The site on this antibiotic biosynthesis monooxygenase from Sphingomonadales poses a mixed chemical problem. Its mostly helical surface sets phenylalanines and small aliphatic residues among acidic and basic ones, so a binder must cover nonpolar surface while accommodating the charges around it. Our binder is a nanobody. Every structure and effect described here comes from computation, not measurement.

Target: MIRSARWIELVACPGRERDVAAFLIDALPVAQRDEGVRCWFGIRLDHSTFAIFYAFDSGEVGEAQFSAAFAEVLKDRSGSLLSQEPKIRSADVLAAKLREGD

Starting nanobody: QVQLVETGGGSVQAGDSLTLSCAASERLSSFDLLGWYRQVPGKEREPVAALLTRSGKTNYADSVEGRFTISRDNAKNTMYLRMSSLKPEDTAVYYCAAYRFGSSGRLYEYWGQGTQVTVSS

Computed backbone of the complex, before any changes:
Amino acid sequence: MIRSARWIELVACPGRERDVAAFLIDALPVAQRDEGVRCWFGIRLDHSTFAIFYAFDSGEVGEAQFSAAFAEVLKDRSGSLLSQEPKIRSADVLAAKLREGD
Amino acid sequence: QVQLVETGGGSVQAGDSLTLSCAASERLSSFDLLGWYRQVPGKEREPVAALLTRSGKTNYADSVEGRFTISRDNAKNTMYLRMSSLKPEDTAVYYCAAYRFGSSGRLYEYWGQGTQVTVSS
Repeated sequence: MIRSARWIELVACPGRERDVAAFLIDALPVAQRDEGVRCWFGIRLDHSTFAIFYAFDSGEVGEAQFSAAFAEVLKDRSGSLLSQEPKIRSADVLAAKLREGD
Repeated sequence: QVQLVETGGGSVQAGDSLTLSCAASERLSSFDLLGWYRQVPGKEREPVAALLTRSGKTNYADSVEGRFTISRDNAKNTMYLRMSSLKPEDTAVYYCAAYRFGSSGRLYEYWGQGTQVTVSS
């Protein structure tokens, strides 16, 4: 049962917005291989602001190995790709609906 | 052109240890993330272990934590997966992987060809 989530806010440096978008698109296959991740979204909120939202089961580490590792690599890109450090928030999932079987 | 080559696979008994090697054609410090995946026939590849090249931090799948260790030798451009207390469910093809974040935001993903590990009860 999905019980936990992460929200990661990413603010692109001026002129780097397309680069942040490209990173989010390229990261999808990594998230797809992470079986601990029940859903994953790369999101653009406005011109310069992006987010990653992903959710996982309660009682698992949820931060599957490569998803957690990529969050750490993004912190290293502050000042070159991102205008500030990523803002990471943990959340309890109170309710969720995902279609089974797609 | 980046090349990754795994060696060290084989057949062992439950409880044995085995060390896999992955030789890279470039310096390991040129990548942002190093890792090992494994694949059982009929299933997708799953992550096993990861190593952040700048910090040296490591992460492991819950199923292998405490039994497997990822490490590297930068002088030899080689990363390792030391596997101890092997179980039949560790039987899989093991792949090494490396990732590089390009300056344009692109993520480059590189894979080895895989090495078979078979653990008999």

Numbering is sequential along each chain, not an antibody scheme, and residues belong to the nanobody unless marked as the target's. Each mutant is built on the working design, the best so far.

## Mutant 1: positions 104 and 105

Versus the starting design, p.Ser104Lys + p.Gly105Phe is probably a much weaker binder. Both original CDR3 residues only graze the target, near its Arg16 and Asp19. The mutant has no reliable pose, so crowding by the larger side chains is only a guess.

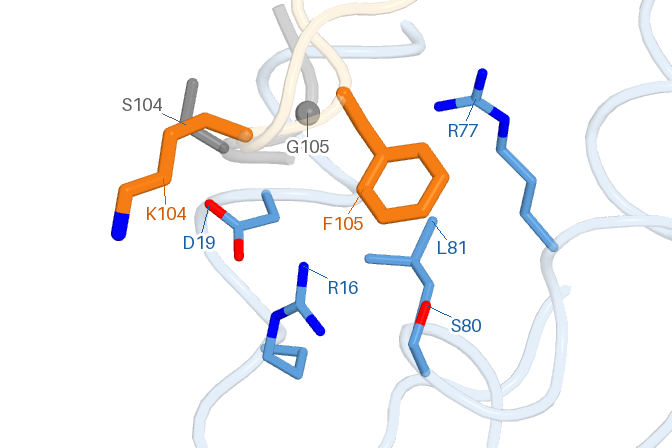
Close-up of p.Ser104Lys + p.Gly105Phe near target Arg16, Asp19 and Leu81, with old side chains gray, new ones orange and target residues blue. The close-ups each come from a single predicted structure, whose polar contacts are dashed; the discussion ignores those that don't recur across predictions.

## Mutant 2: the CDR3 glycines

Our model suggests that p.Gly102Gln + p.Gly105Pro greatly hinders recognition. The glycines make only glancing contact, and the mutant cannot be placed confidently. Glycine permits backbone angles that other residues resist, which this loop may need.

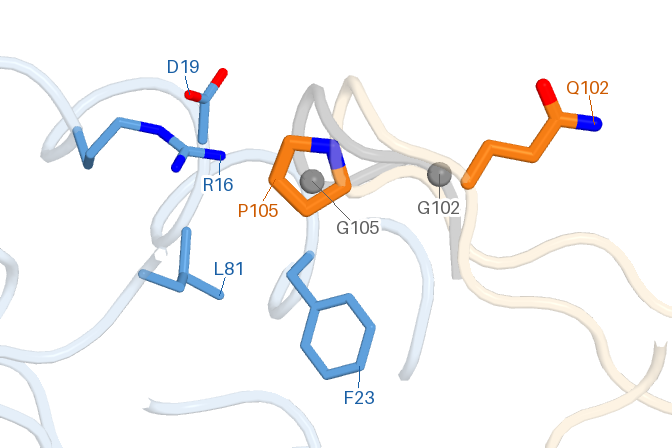
Close-up of p.Gly102Gln + p.Gly105Pro with target Arg16, Asp19 and Phe23.

## Mutant 3: hydroxyls in CDR3

By the model's reckoning, p.Phe101Tyr + p.Leu107Ser binds far more weakly than the working design. Phe101 lies against target Phe23, Phe70, Val73 and Arg77, and Leu107 against target Asp26 and Phe70. No dependable pose emerges; hydroxyls plausibly suit this oily patch poorly.

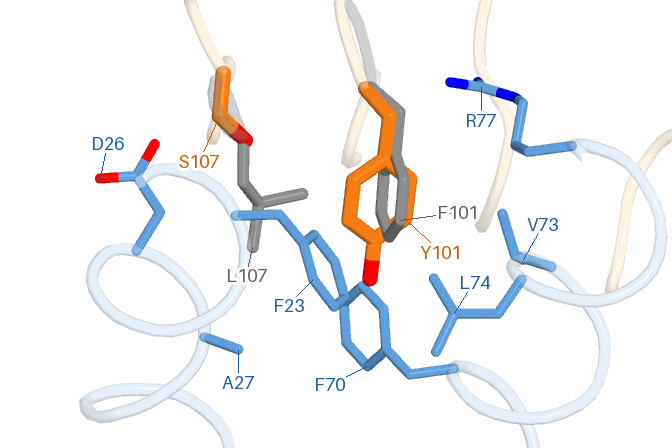
p.Phe101Tyr + p.Leu107Ser overlaid on the earlier pose, with target Phe23, Asp26 and Phe70.

## Mutant 4: the CDR3 charges

Versus the working design, p.Arg106Lys + p.Glu109Asp is probably the weaker binder. Arg106 forms a salt bridge with target Asp26, whereas Lys106 makes a backbone hydrogen bond to it. Asp109 keeps the bridge to target Arg33, but the pose shifts and Leu33 leaves target Phe70. Conserving charge need not conserve geometry.

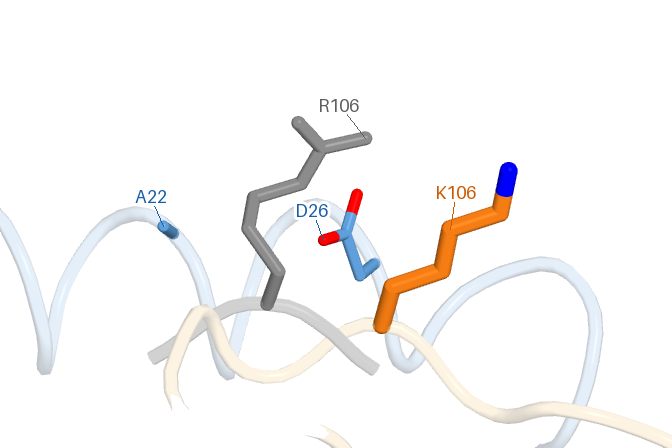
Close-up of p.Arg106Lys with target Ala22 and Asp26.

## Mutant 5: positions 33 and 103

Our model suggests that p.Leu33Gly + p.Ser103Ala severely impairs recognition. Leu33 in CDR1 covers target Phe66, Ala69 and Phe70, while Ser103 makes a backbone hydrogen bond to target Arg16. The mutant's placement is uncertain. Alanine could keep a backbone bond, so the lost leucine is the likelier cause.

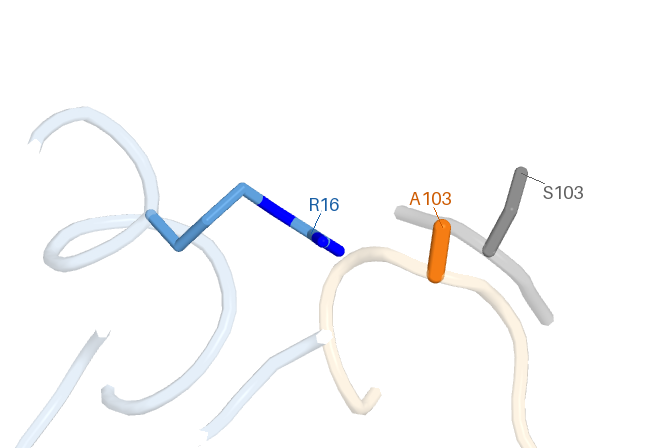
p.Ser103Ala overlaid on the earlier pose, with target Arg16.

## Mutant 6: CDR1 and CDR2

By the model's reckoning, p.Asp32Ile + p.Leu33Ala + p.Arg54Ser is a much weaker binder. Asp32 pairs with target Arg77, and Arg54 rests on target Asp76. No trustworthy pose results, but isoleucine cannot form the salt bridge, and alanine offers little of Leu33's nonpolar cover.

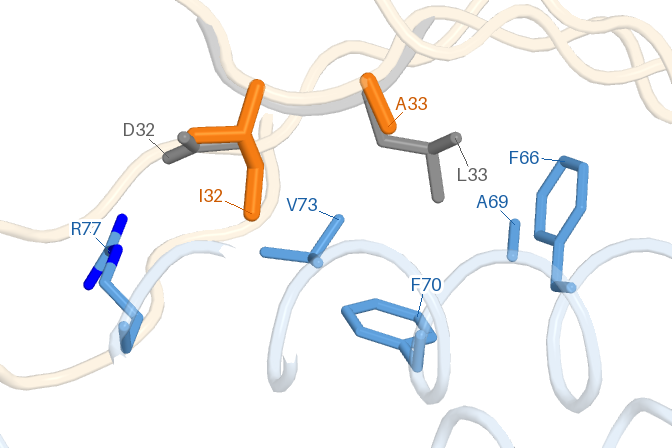
p.Asp32Ile + p.Leu33Ala overlaid on the earlier pose, with target Phe66, Phe70 and Arg77.

## Mutant 7: positions 59 and 101

Versus the working design, p.Asn59Gln + p.Phe101Leu is probably the stronger binder. In CDR2, Gln59 gives up asparagine's hydrogen bond to the backbone of target Gln65 but extends its packing to target Ala69. Leu101 trades target Phe70 for Leu81 while keeping target Phe23, Val73 and Arg77. Either change may improve the fit, and both enter the working design.

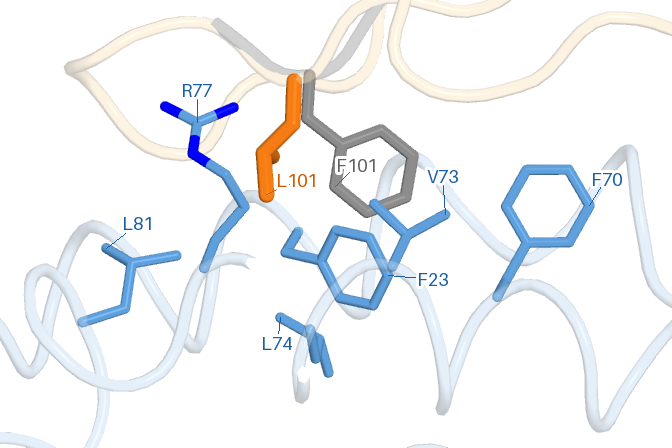
Close-up of p.Phe101Leu with target Phe23, Val73, Arg77 and Leu81.

## Mutant 8: positions 57 and 104

Our model suggests that p.Lys57Arg + p.Ser104Ile hinders recognition. Arg57 turns a marginal contact with target Glu72 into a salt bridge, while Ile104, like serine, only brushes the target near Asp19. These contacts do not explain the loss.

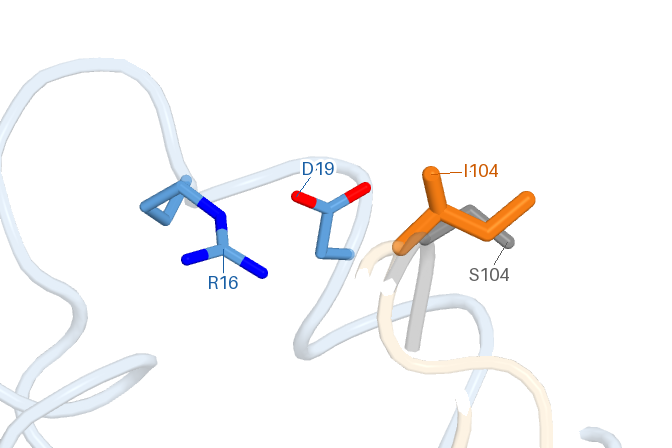
Close-up of p.Ser104Ile with target Arg16 and Asp19.

## Mutant 9: positions 57, 104 and 106

By the model's reckoning, p.Lys57Arg + p.Ser104Phe + p.Arg106Pro binds much more weakly. Lys57 and Ser104 make little contact, but Arg106 both packs and pairs with target Asp26. With no credible pose, we can only note that proline removes that charge and constrains the loop.

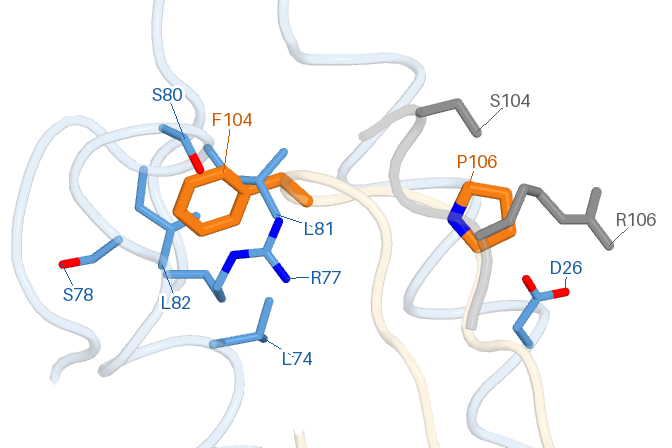
p.Ser104Phe + p.Arg106Pro overlaid on the earlier pose, with target Asp26, Arg77 and Leu81.

## Mutant 10: positions 54 and 101

Versus the working design, p.Arg54Glu + p.Leu101Trp is probably far weaker at binding. Position 54 exchanges a like-charge neighbor, target Arg77, for another, target Asp76. Trp101 keeps target Phe23 and Val73 but loses target Leu81 and Arg77, including the backbone hydrogen bond. The indole may be too bulky here.

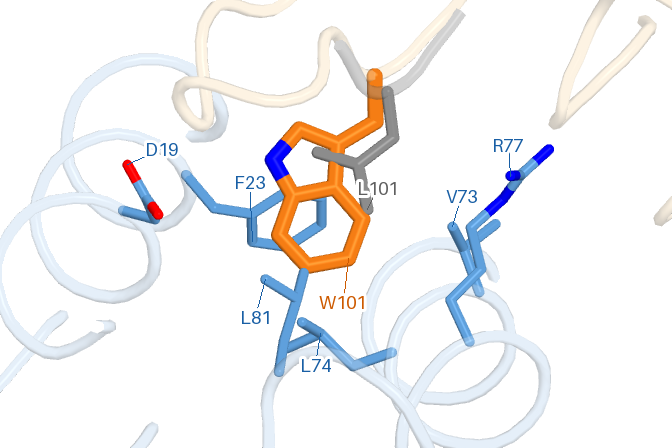
Close-up of p.Leu101Trp with target Phe23, Val73, Arg77 and Leu81.

## Mutant 11: isoleucines in CDR2

Our model suggests that p.Leu52Ile + p.Gln59Ile enhances recognition. Ile52 adds target Ala69 to its contact with target Glu72, and Ile59 adds target Phe66 to Gln65 and Ala69. Arg54 also gains a salt bridge with target Asp76. The branched side chains seem to cover this helix face better, and both are carried forward.

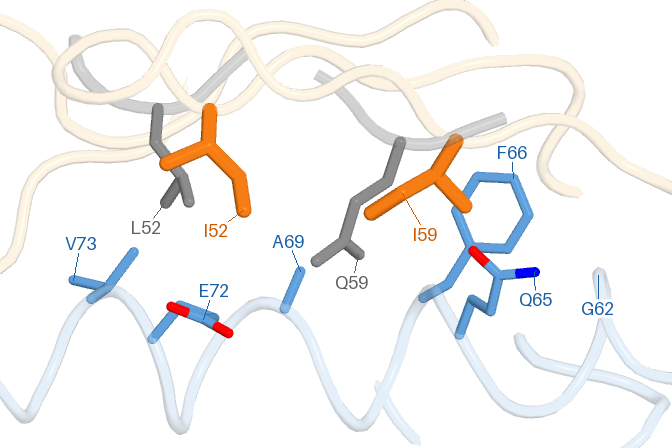
Close-up of p.Leu52Ile + p.Gln59Ile with target Phe66, Ala69 and Glu72.

## Mutant 12: positions 99 and 107

By the model's reckoning, p.Tyr99Ser + p.Leu107Val is a far weaker binder. Tyr99 in CDR3 contacts target Val30 and Phe70 and hydrogen-bonds to target Arg33; Leu107 contacts target Phe23, Asp26 and Phe70. The pose becomes unreliable, perhaps because shorter side chains cannot reach this surface.

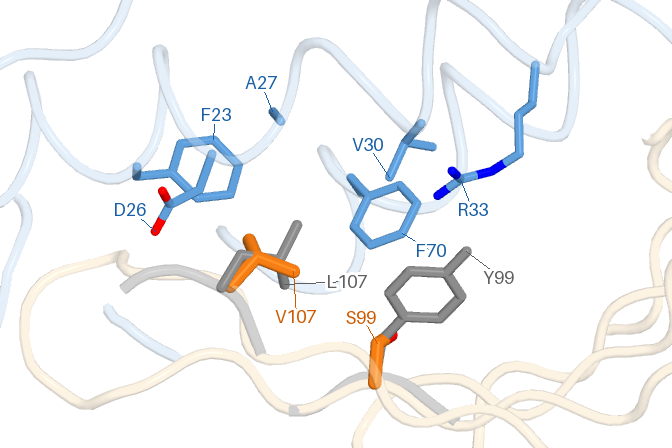
p.Tyr99Ser + p.Leu107Val overlaid on the earlier pose, with target Phe23, Val30 and Phe70.

## Mutant 13: positions 59 and 109

Versus the working design, p.Ile59Asn + p.Glu109Asp probably binds much more weakly. Asn59 retains only target Gln65, although Leu33 and Tyr37 pick up target Phe66. Asp109 still pairs with target Arg33. Lost packing at 59 is a reasonable explanation, but p.Glu109Asp also appears in mutant 4 and may share the cost.

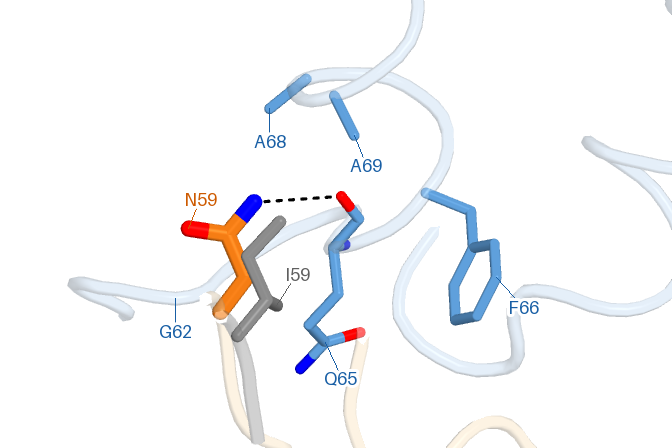
Close-up of p.Ile59Asn with target Gln65, Phe66 and Ala69.

## Mutant 14: positions 59 and 99

Our model suggests that p.Ile59Tyr + p.Tyr99Val hinders recognition. Tyr59 leaves target Gln65 and Phe66 for Glu63 and Ala68, keeping Ala69. Val99 loses target Val30 and Arg33 and scarcely reaches target Phe70. Both changes appear to draw cover away from the phenylalanines.

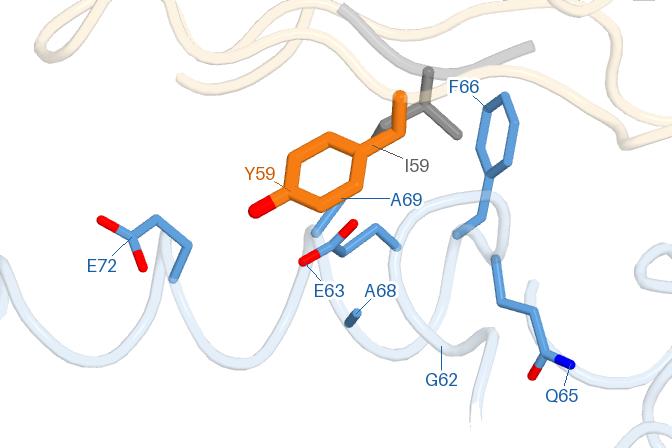
Close-up of p.Ile59Tyr with target Glu63, Phe66, Ala68 and Ala69.

## Mutant 15: positions 101 and 103

By the model's reckoning, p.Leu101Arg + p.Ser103Ala is a much weaker binder. Arg101 loses target Val73 and Arg77 and brings positive charge near target Arg16. Ala103 preserves the backbone hydrogen bond, so suspicion falls mainly on the arginine.

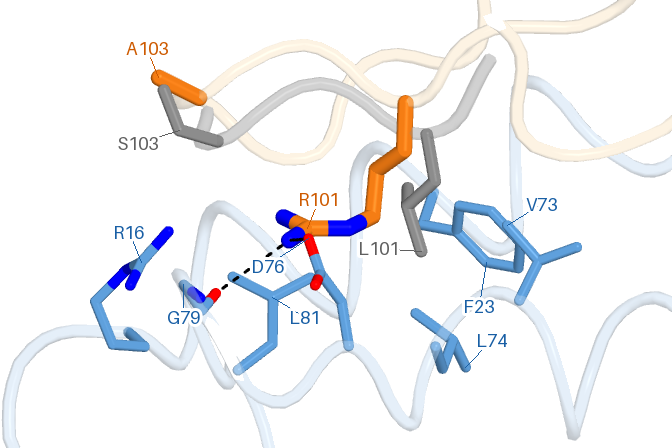
Close-up of p.Leu101Arg + p.Ser103Ala with target Arg16, Phe23 and Val73.

## Mutant 16: positions 33, 54 and 105

Versus the working design, p.Leu33Tyr + p.Arg54Lys + p.Gly105Trp is probably a far weaker binder. Tyr33, like leucine here, contacts only target Phe70, and Lys54 loses the bridge to target Asp76. Trp105 packs on target Phe23, Leu81 and Leu82 but forfeits glycine's backbone bond to that phenylalanine. Leu101, Ser103 and Leu107 also lose contacts, suggesting a displaced loop.

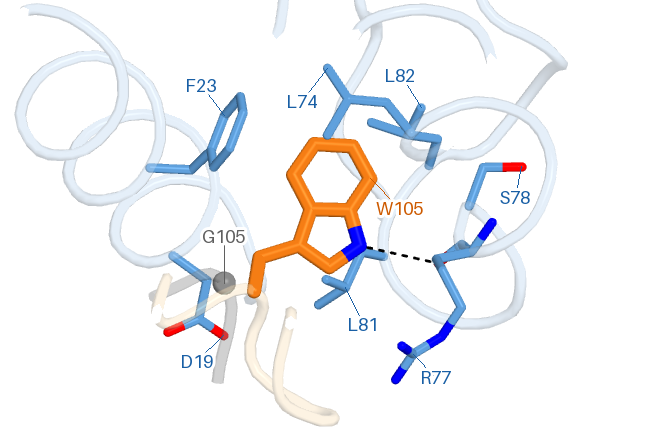
Close-up of p.Gly105Trp with target Phe23, Arg77, Leu81 and Leu82.

## Mutant 17: positions 33, 50 and 54

Our model suggests that p.Leu33Trp + p.Ala50Tyr + p.Arg54Lys enhances recognition. Trp33 extends from target Phe70 to Ala69 and Val73, while Tyr50 in CDR2 adds target Ala69 to Phe66. Lys54 touches target Asp76 without a salt bridge, and Tyr99 loses target Arg33 and Phe70. Broader aromatic cover plausibly outweighs these losses, and all three changes join the working design.

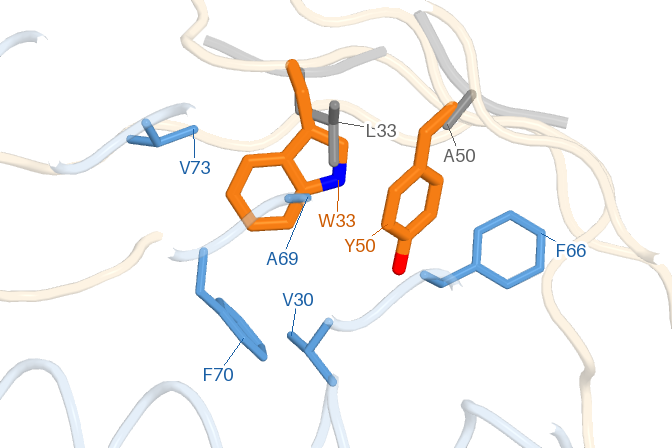
Close-up of p.Leu33Trp + p.Ala50Tyr with target Phe66, Ala69, Phe70 and Val73.

## Mutant 18: positions 50, 104 and 105

By the model's reckoning, p.Tyr50His + p.Ser104Asp + p.Gly105Ser binds far more weakly. His50 loses target Ala69, and Asp104 only skims target Asp19. Ser105 hydrogen-bonds to target Arg16, but the backbone bonds from 105 to target Phe23 and from Ser103 to target Arg16 disappear. Even a small side chain may disturb this turn.

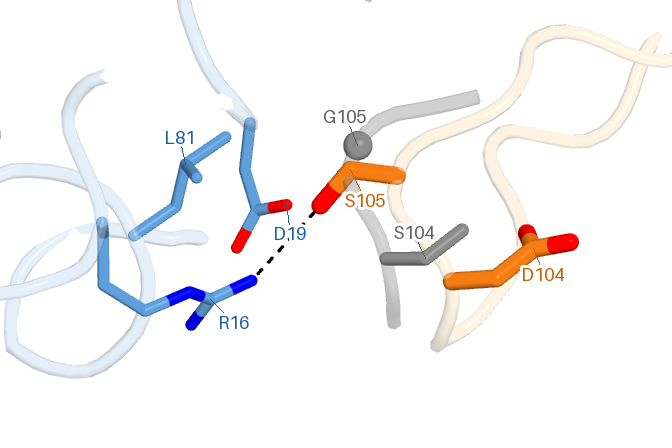
Close-up of p.Ser104Asp + p.Gly105Ser with target Arg16 and Asp19.

## Mutant 19: CDR3 positions 101 and 103

Versus the working design, p.Leu101Asp + p.Ser103Tyr is probably a much weaker binder. Leu101 sits against target Phe23, Val73 and Arg77, and Ser103 bonds to target Arg16. No convincing pose is found; burying a carboxylate in leucine's place would likely be costly.

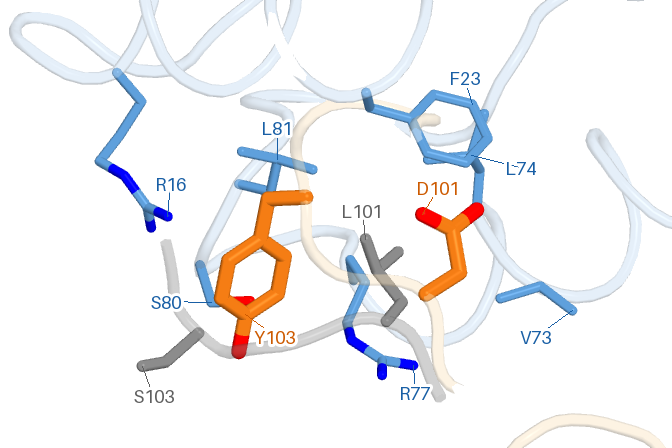
p.Leu101Asp + p.Ser103Tyr overlaid on the earlier pose, with target Arg16, Phe23 and Val73.

## What the predictions favor

The best design is mutant 17, which is confidently posed and predicted to bind far better than the start. It carries p.Leu33Trp + p.Ala50Tyr + p.Leu52Ile + p.Arg54Lys + p.Ile59 in place of asparagine (p.Asn59Ile) + p.Phe101Leu.

Final nanobody: QVQLVETGGGSVQAGDSLTLSCAASERLSSFDWLGWYRQVPGKEREPVAYLITKSGKTIYADSVEGRFTISRDNAKNTMYLRMSSLKPEDTAVYYCAAYRLGSSGRLYEYWGQGTQVTVSS

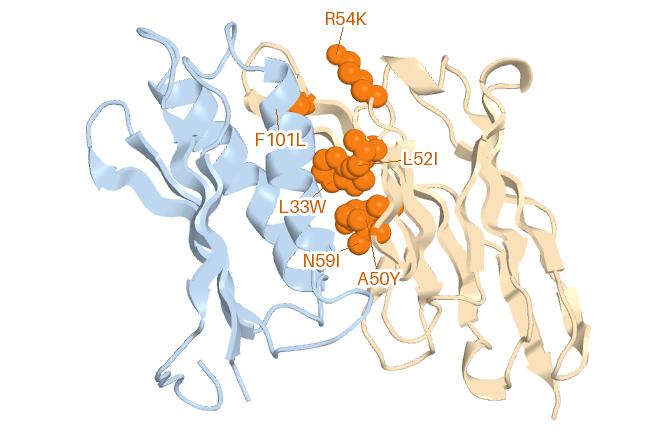
The whole final complex, with the target pale blue, the binder pale orange and side chains that differ from the start as orange spheres.

Since every mutant combines changes, individual preferences remain inferences. The predictions favor broad nonpolar cover of target Phe66, Ala69, Phe70 and Val73, supplied by tryptophan at 33, tyrosine at 50 and isoleucines at 52 and 59. Around target Phe23 they favor leucines at 101 and 107, with Tyr99 reaching target Val30.

The favored design rims this core with salt bridges: Asp32 to target Arg77, Lys57 to target Glu72, Arg106 to target Asp26 and Glu109 to target Arg33. It also keeps the CDR3 turn small, with Gly102, Ser103, Ser104 and Gly105. The predictions argue against replacing Gly105, enlarging its neighbors, placing charge or tryptophan at 101, and shortening the side chains at 33, 99, 107 or 109.